The starting design was an antibody Fv modelled against an HMA domain-containing protein from a Planctomycetota bacterium.

Target: MSIYKLTNLESNTPKKEQEKLSSALNKLSGVTSSKLSPERKEFSLECSGTAPSFDAVKSACTGAGFQLQPQADKQPQGQQQKQK

Starting design: VH: QVQLQESGPGLVKPSETLSLTCTVSGGSISSSNYYWGWIRQPPGKGLEWIGSIYYSGSTYYNPSLKSRVTISVDTSKNQFSLKMNSMTAADTAVYYCARLIPQFIIFDKPGPNVFPDYWGQGTLVTVSS VL: QSALTQPPSVSGAPGQRVAISCTGSSANIGDGNLVHWYQQLPRTAPKLLIYGTSKRASGVPDRFSGSQSGTSASLVITGLQPEDEADYFCQSNDDSLDAAVFGTGTKVTVL

Here is the predicted structure of the unmutated complex.
Amino acid sequence: MSIYKLTNLESNTPKKEQEKLSSALNKLSGVTSSKLSPERKEFSLECSGTAPSFDAVKSACTGAGFQLQPQADKQPQGQQQKQK
Amino acid sequence: QVQLQESGPGLVKPSETLSLTCTVSGGSISSSNYYWGWIRQPPGKGLEWIGSIYYSGSTYYNPSLKSRVTISVDTSKNQFSLKMNSMTAADTAVYYCARLIPQFIIFDKPGPNVFPDYWGQGTLVTVSS
Amino acid sequence: QSALTQPPSVSGAPGQRVAISCTGSSANIGDGNLVHWYQQLPRTAPKLLIYGTSKRASGVPDRFSGSQSGTSASLVITGLQPEDEADYFCQSNDDSLDAAVFGTGTKVTVL
Repeated sequence: MSIYKLTNLESNTPKKEQEKLSSALNKLSGVTSSKLSPERKEFSLECSGTAPSFDAVKSACTGAGFQLQPQADKQPQGQQQKQK
Repeated sequence: QVQLQESGPGLVKPSETLSLTCTVSGGSISSSNYYWGWIRQPPGKGLEWIGSIYYSGSTYYNPSLKSRVTISVDTSKNQFSLKMNSMTAADTAVYYCARLIPQFIIFDKPGPNVFPDYWGQGTLVTVSS
Repeated sequence: QSALTQPPSVSGAPGQRVAISCTGSSANIGDGNLVHWYQQLPRTAPKLLIYGTSKRASGVPDRFSGSQSGTSASLVITGLQPEDEADYFCQSNDDSLDAAVFGTGTKVTVL
């Protein structure tokens, strides 16, 4: 499970806009559900199989009106997380 | 592997209360990742969602049934239940319990949008005098 | 409306392509809510086939695909096989009702 950060998610962001973001994320390959933590400007994705690439996640966020913070460039995107 | 099994009476008289139990095995009902729910199908007809329950007790109900439906959870028995009052012939159906995946969780609260990923095998409930 | 509309039946010969429509409203599919699909073989419980509009459940062959546009969704079966003869239901969520809603169902017949 990877944690993603957004520059423009706030605790007072309308719930409808957060649901729009979740719907866009849930369309991504491998994603089964999404958990938003507006108080931390974060979200995480529950995945089955291969997680989506950082670029796919970024595009989904942008399409829903949110800006994904750049990842730390020390780690490749799209690597399957070890379960357990 | 998670498995769900319905149990309860197959015959209910008109005006009486239906009581069904779903036993979950191969997984915990107390998971924060799932709702648990009831869906019914009249013979030869389509599917109707009845309601969903989170293990903490939070519920969403089909508005057309809400006045006569109660869903409850017993985490100590790994079970959840359906009670439906005032049964009529129109309530004759196969009743399924299901594990439901919430599409989103915001502020640690799952929303009402769900989809079933595992179903029980179903139990026919006939309402007849 | 409390149900999604599907054609009552579709048919095709083995190897052909069939498509099943699922029509909703602005309160469900048109509000951006995702569409899921279930296959129900005779006298069995429904089984998850497609979730999140376009993702196949485990073990589902790639001849099954799903899509969504506007207030509607579609399930496409290519290379139709005799074992695909079943009832198919779409499902979404209605934001005005806070409720899951199912389609009316489509019987697929393999000729």

Nothing was measured experimentally; all structures and binding effects were computational predictions. Numbering is sequential along each chain, with H: and L: marking the binder's heavy and light chains and target residues left unprefixed.

CDR-H3 lay along a target strand, pairing its backbone with S34 and L36, while H:F104, H:I106 and H:F107 rested on the neighbouring helix and loops. The light chain covered the helix end at N26 and K27, and L:D31 and L:D95 formed salt bridges with K16.

## Design 1: L:K55→Y

In CDR-L2, L:K55 hydrogen-bonded to the backbone of N26 and K27 and lay against S29. The predicted effect of tyrosine on binding was a large reduction. No reliable pose emerged. Lysine's flexible, charged tip probably suited the exposed carbonyls at the helix end.

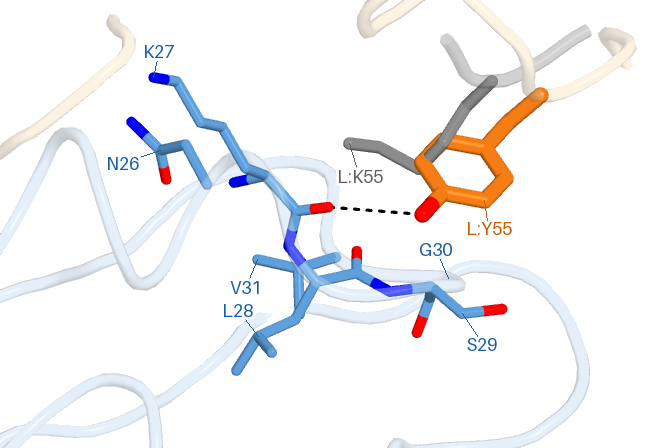
L:K55→Y near N26, K27 and S29, with the old side chain gray, the new one orange and target residues blue. Only one of the repeated predictions is pictured each time, with dashes for its possible hydrogen bonds; some don't hold up in repeat predictions, and the text doesn't count them.

## Design 2: H:I105→F

H:I105 paired with the backbone of S34 and L36 and leaned on K35. The phenylalanine variant was predicted to bind far more strongly and became the parent sequence. Those contacts persisted, while K35 exchanged its salt bridge with H:D108 for a hydrogen bond with H:N33. The ring may have covered lysine's aliphatic stem better.

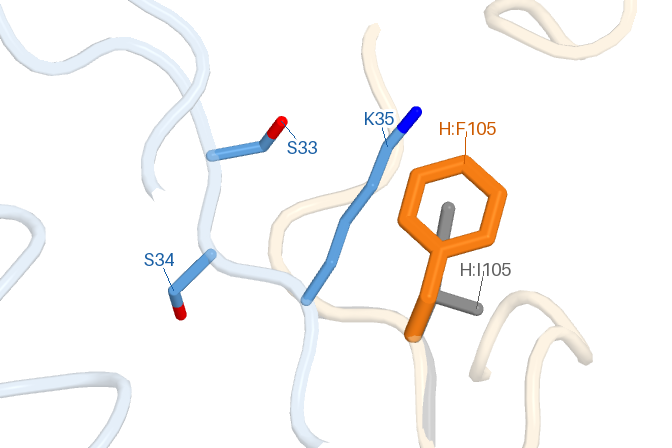
H:I105→F beside S33, S34 and K35.

## Design 3: L:G52→Y

L:G52 in CDR-L2 only grazed N26 and K27. With tyrosine, predicted affinity was compromised. The ring met N26, but H:Q103 and H:F105 lost their backbone bonds to S34, suggesting that added bulk disturbed the strand pairing.

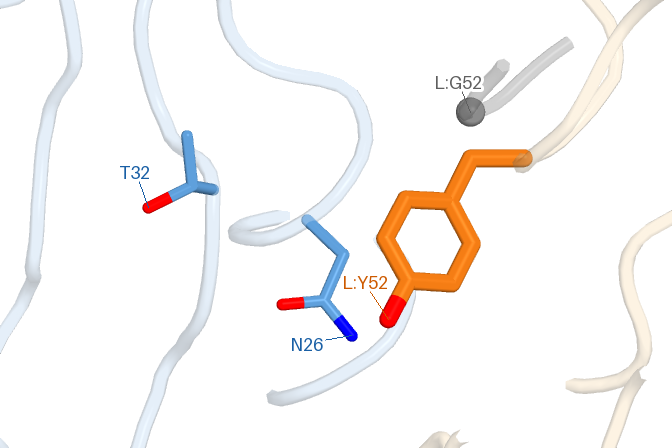
L:G52→Y with N26 and T32.

## Design 4: H:F104→Y

H:F104 rested on the helix at E19 and S22. The mutation was judged stabilizing for modelled binding and was carried forward. Tyrosine kept that packing and added a hydrogen bond to E19, the likely source of the gain. The backbones of H:P102 and H:Q103 also engaged S33.

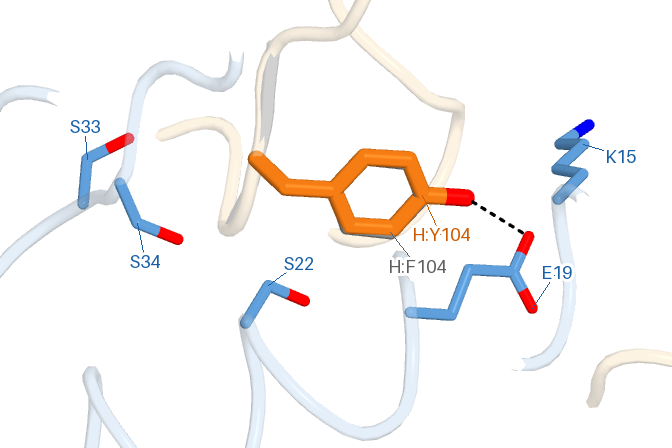
H:F104→Y near K15, E19 and S22.

## Design 5: H:I101→L/H:F105→L/L:Y51→L

H:I101 brushed T32, framework residue L:Y51 packed against it, and H:F105 covered K35. Together, the leucines sharply reduced predicted binding relative to the parent sequence. The pose was uncertain; lost aromatic surface was a plausible cause, but no single mutation could be blamed.

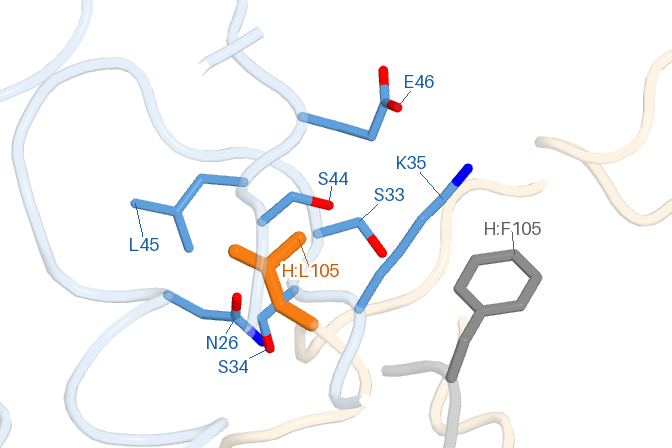
H:F105→L overlaid on the parent pose, near S33, S34 and K35.

## Design 6: H:F105→D

H:F105 lay against K35 within the paired strand. The aspartate variant was expected to bind far less strongly. It found no dependable placement despite the nearby positive charge, suggesting that this position needed nonpolar packing.

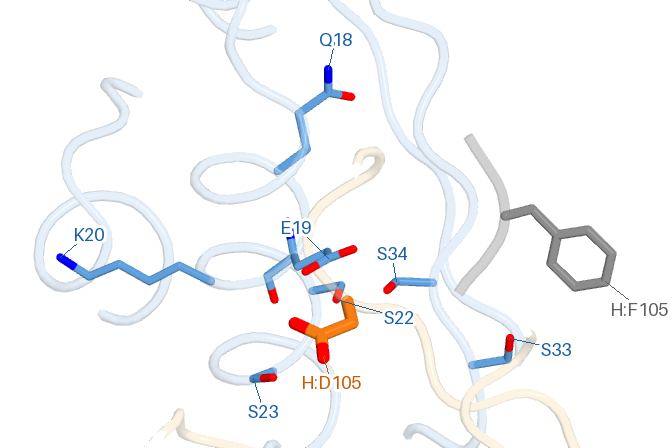
H:F105→D overlaid on the parent pose, with S22, S33 and S34.

## Design 7: H:P102→K/H:F105→M/L:K55→S

H:P102 bonded to S33, H:F105 covered K35, and L:K55 reached the backbone of N26 and L28. Predicted affinity was severely compromised. The complex could not be modelled with confidence, perhaps because strand and helix contacts were disturbed at once.

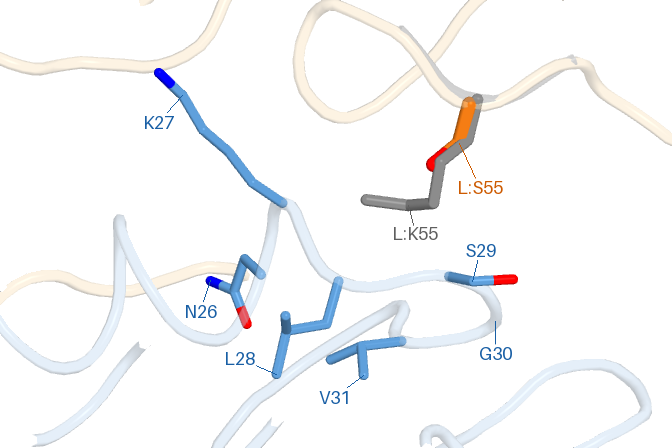
L:K55→S overlaid on the parent pose, near N26, L28 and S29.

## Design 8: H:N33→D

H:N33 in CDR-H1 hydrogen-bonded to K35. Aspartate proved destabilizing for computed binding, although it formed a salt bridge with that lysine. The ion pair may not have repaid the cost of stripping water from a carboxylate.

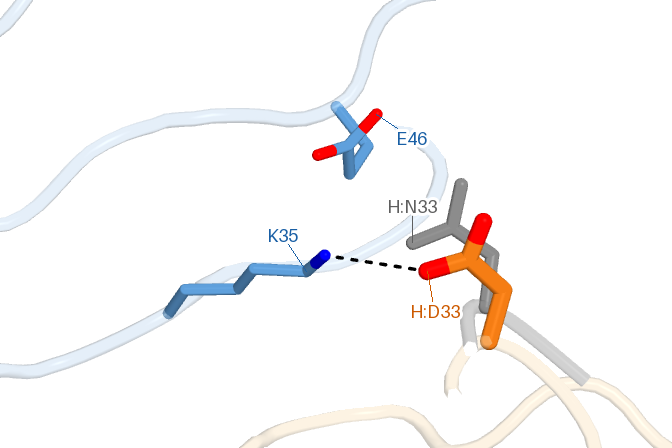
H:N33→D with K35 and E46.

## Design 9: H:P102→L

H:P102 contacted S33 through its backbone. The predicted effect of leucine was a large loss of binding, with no settled pose. Proline's restricted geometry may have held CDR-H3 in shape for strand pairing.

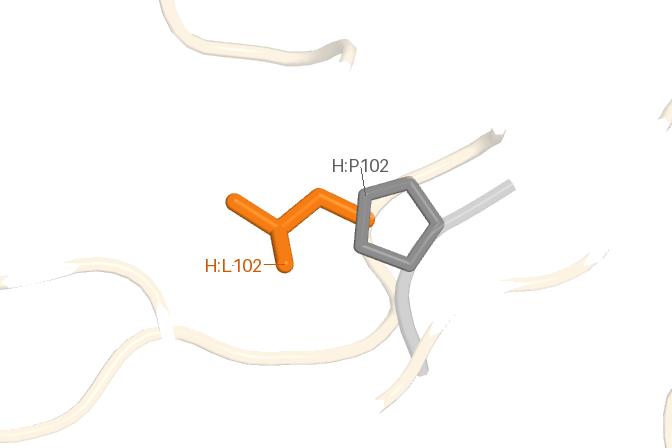
H:P102→L, with no target residue near enough to draw.

## Design 10: H:I101→Y/L:G32→Q/L:D95→E

H:I101 skimmed T32, the L:G32 backbone bonded to S23, and L:D95 in CDR-L3 paired with K16 near E19. This variant was predicted to bind much more weakly. Without a trustworthy pose, the contacts offered no explanation.

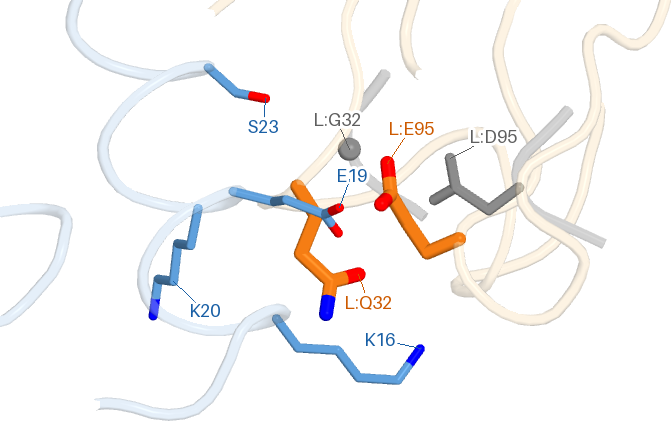
L:G32→Q/L:D95→E near K16, E19 and S23.

## Design 11: H:F105→W/L:L34→Y/L:D95→P

H:F105 packed against K35, L:L34 against N26 and K27, and L:D95 paired with K16. Modelled affinity fell steeply, and placement was unreliable. Larger rings could have crowded the interface while proline removed a charge, but these effects were inseparable.

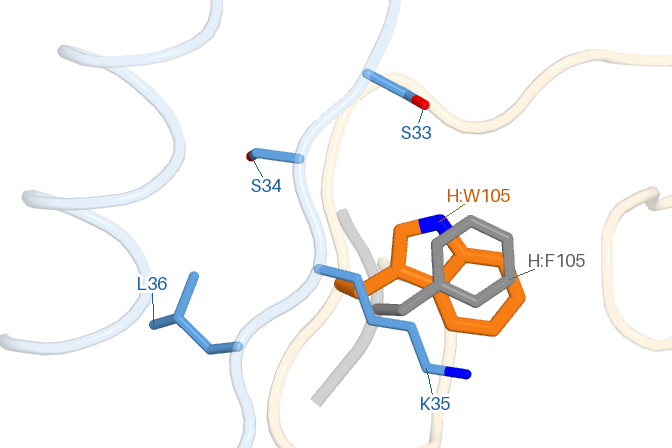
H:F105→W beside S34, K35 and L36.

## Design 12: L:D31→A

L:D31 in CDR-L1 formed a salt bridge with K16. The computed verdict on alanine was destabilizing for binding. It made no lasting target contact, implying that the ion pair had contributed.

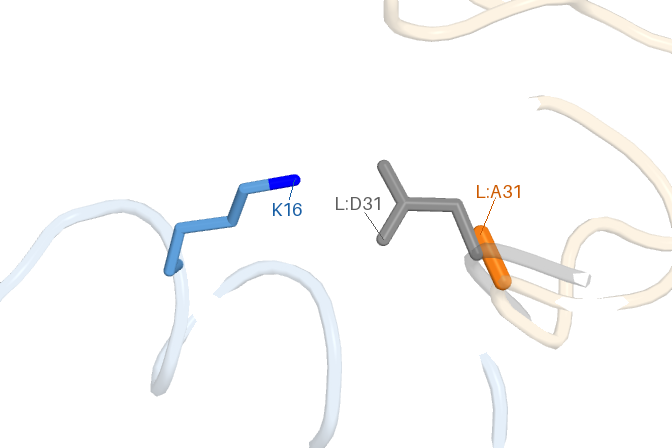
L:D31→A with K16.

## Design 13: L:G32→D

The neighbouring L:G32 hydrogen-bonded to S23 through its backbone. The predicted effect of aspartate was roughly neutral, and the parent sequence stayed unchanged. The bond survived, presumably because it required no particular side chain.

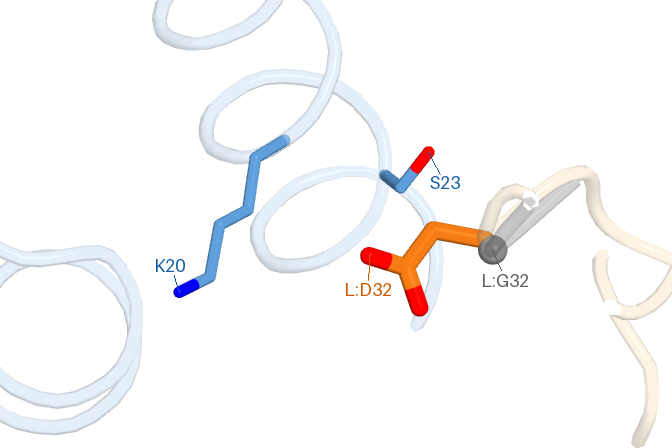
L:G32→D near K20 and S23.

## Design 14: L:L34→F

L:L34 in CDR-L1 sat against N26 and K27. The phenylalanine variant was expected to bind far less strongly. Its ring reached S23 as well, but the salt bridge between L:D31 and K16 disappeared. The extra bulk may have displaced the loop.

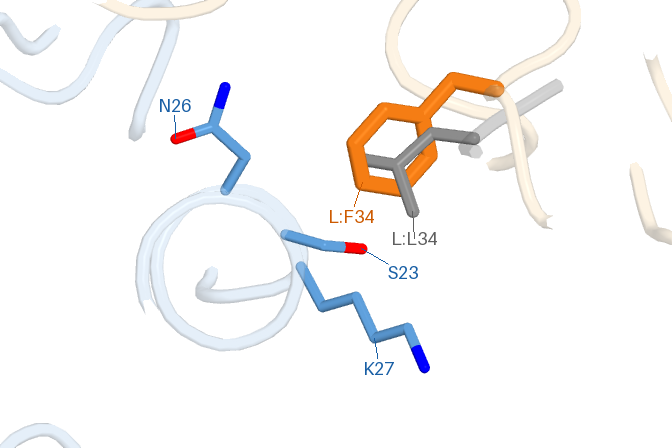
L:L34→F against S23, N26 and K27.

## Design 15: H:N33→V/H:I106→R/L:D95→W

H:N33 bonded to K35, H:I106 touched Q18 and P38, and L:D95 paired with K16. Predicted affinity was heavily compromised, leaving no credible pose. Lost polar partners and a charge at a packing position could each have contributed.

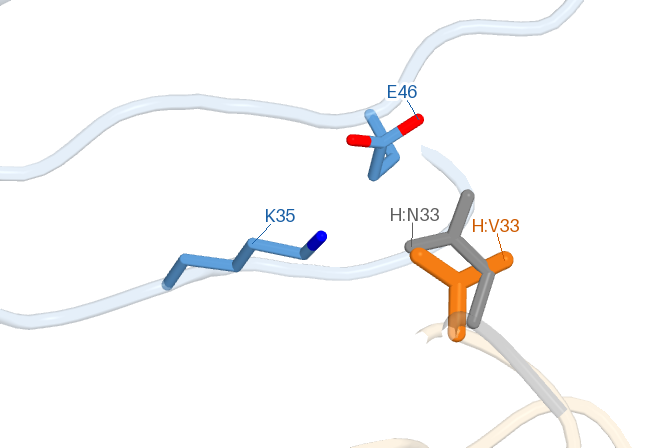
H:N33→V overlaid on the parent pose, with K35 and E46.

## Design 16: H:I101→Y

H:I101 made only glancing contact with T32. Tyrosine alone was strongly destabilizing for modelled binding, and no clear pose remained. A rigid ring may not have fitted here, which could also have accounted for design 10.

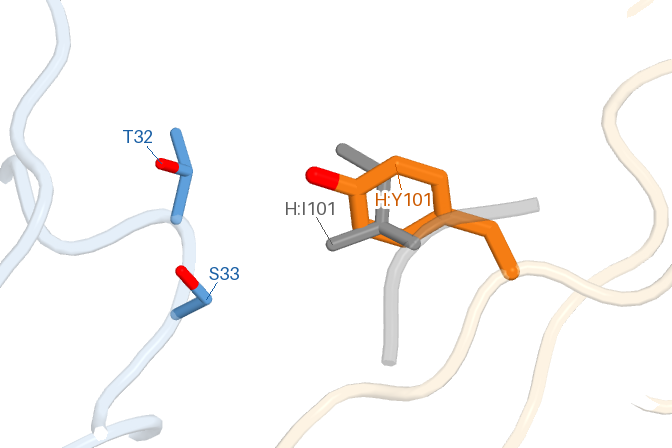
H:I101→Y near T32 and S33.

## Design 17: H:I101→R/H:F107→E/H:K109→T

H:I101 grazed T32, H:F107 rested on S11, P38 and E39, and H:K109 had no steady target partner. The combined effect was a reduction in predicted binding. H:R101 bonded to the T32 backbone, while H:E107 kept the L36 pairing and engaged S37 and R40. However, the pose shifted, and hydrogen bonds to S33 and K35 vanished. The new polar contacts apparently did not offset these losses and the missing ring.

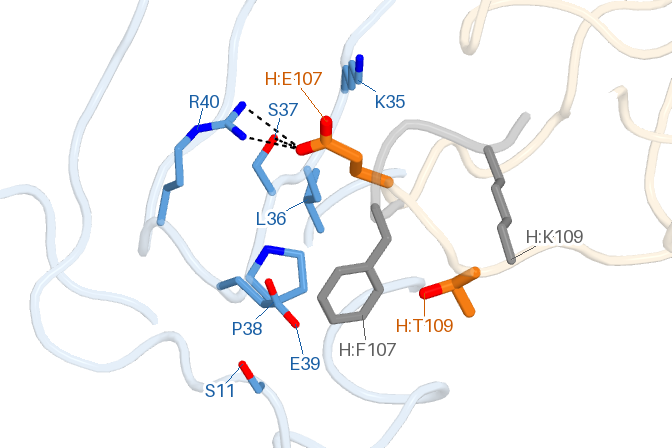
H:F107→E/H:K109→T with S37, P38, E39 and R40.

## Design 18: H:D108→G/H:F115→M/L:G32→D

In CDR-H3, H:D108 no longer held a steady target contact and H:F115 just reached T32; L:G32 bonded to S23. The variant was predicted to bind more strongly and was kept. H:G108 brushed L36, H:M115 made no lasting contact, and L:D32 retained the backbone bond. L:L34 added packing with S23, and L:K55 with K27 along with a bond to the V31 backbone, while L:Y51 left T32 and H:Q103 released S33. Since L:G32→D alone had been neutral, the heavy-chain mutations probably contributed, perhaps by letting the loop resettle.

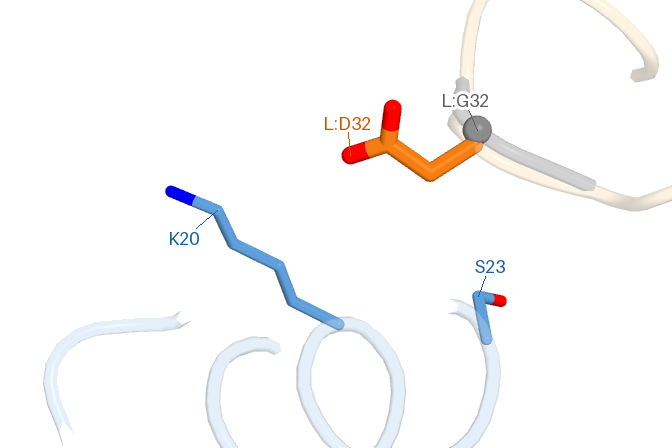
L:G32→D beside K20 and S23.

## What the predictions favored

Design 18 was the best overall, with far better predicted binding than the start. It carried H:F104→Y/H:I105→F/H:D108→G/H:F115→M/L:G32→D.

Final design: VH: QVQLQESGPGLVKPSETLSLTCTVSGGSISSSNYYWGWIRQPPGKGLEWIGSIYYSGSTYYNPSLKSRVTISVDTSKNQFSLKMNSMTAADTAVYYCARLIPQYFIFGKPGPNVMPDYWGQGTLVTVSS VL: QSALTQPPSVSGAPGQRVAISCTGSSANIGDDNLVHWYQQLPRTAPKLLIYGTSKRASGVPDRFSGSQSGTSASLVITGLQPEDEADYFCQSNDDSLDAAVFGTGTKVTVL

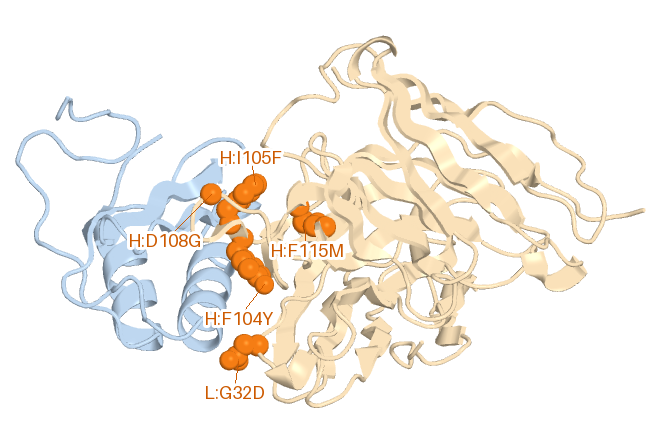
The final complex, with the target pale blue, the binder pale orange and side chains differing from the start as orange spheres.

The predictions favored a CDR-H3 whose backbone paired with S34 and L36, with proline at H:102, tyrosine at H:104 to bond with E19, and phenylalanine at H:105 over K35. Nonpolar H:I106 and H:F107 covered P38, though neither was varied alone. Around this core, the preferred partners were neutral H:N33 for K35, acidic L:D31 for K16, and moderately sized L:L34 and basic L:K55 at the helix end.

They disfavored aromatic rings at H:101, L:34, L:52 and L:55, and aspartate at H:33 or H:105. An added contact or a complementary charge was not enough: the single mutations that improved predicted binding preserved the strand pairing and refined side chains already resting on the target.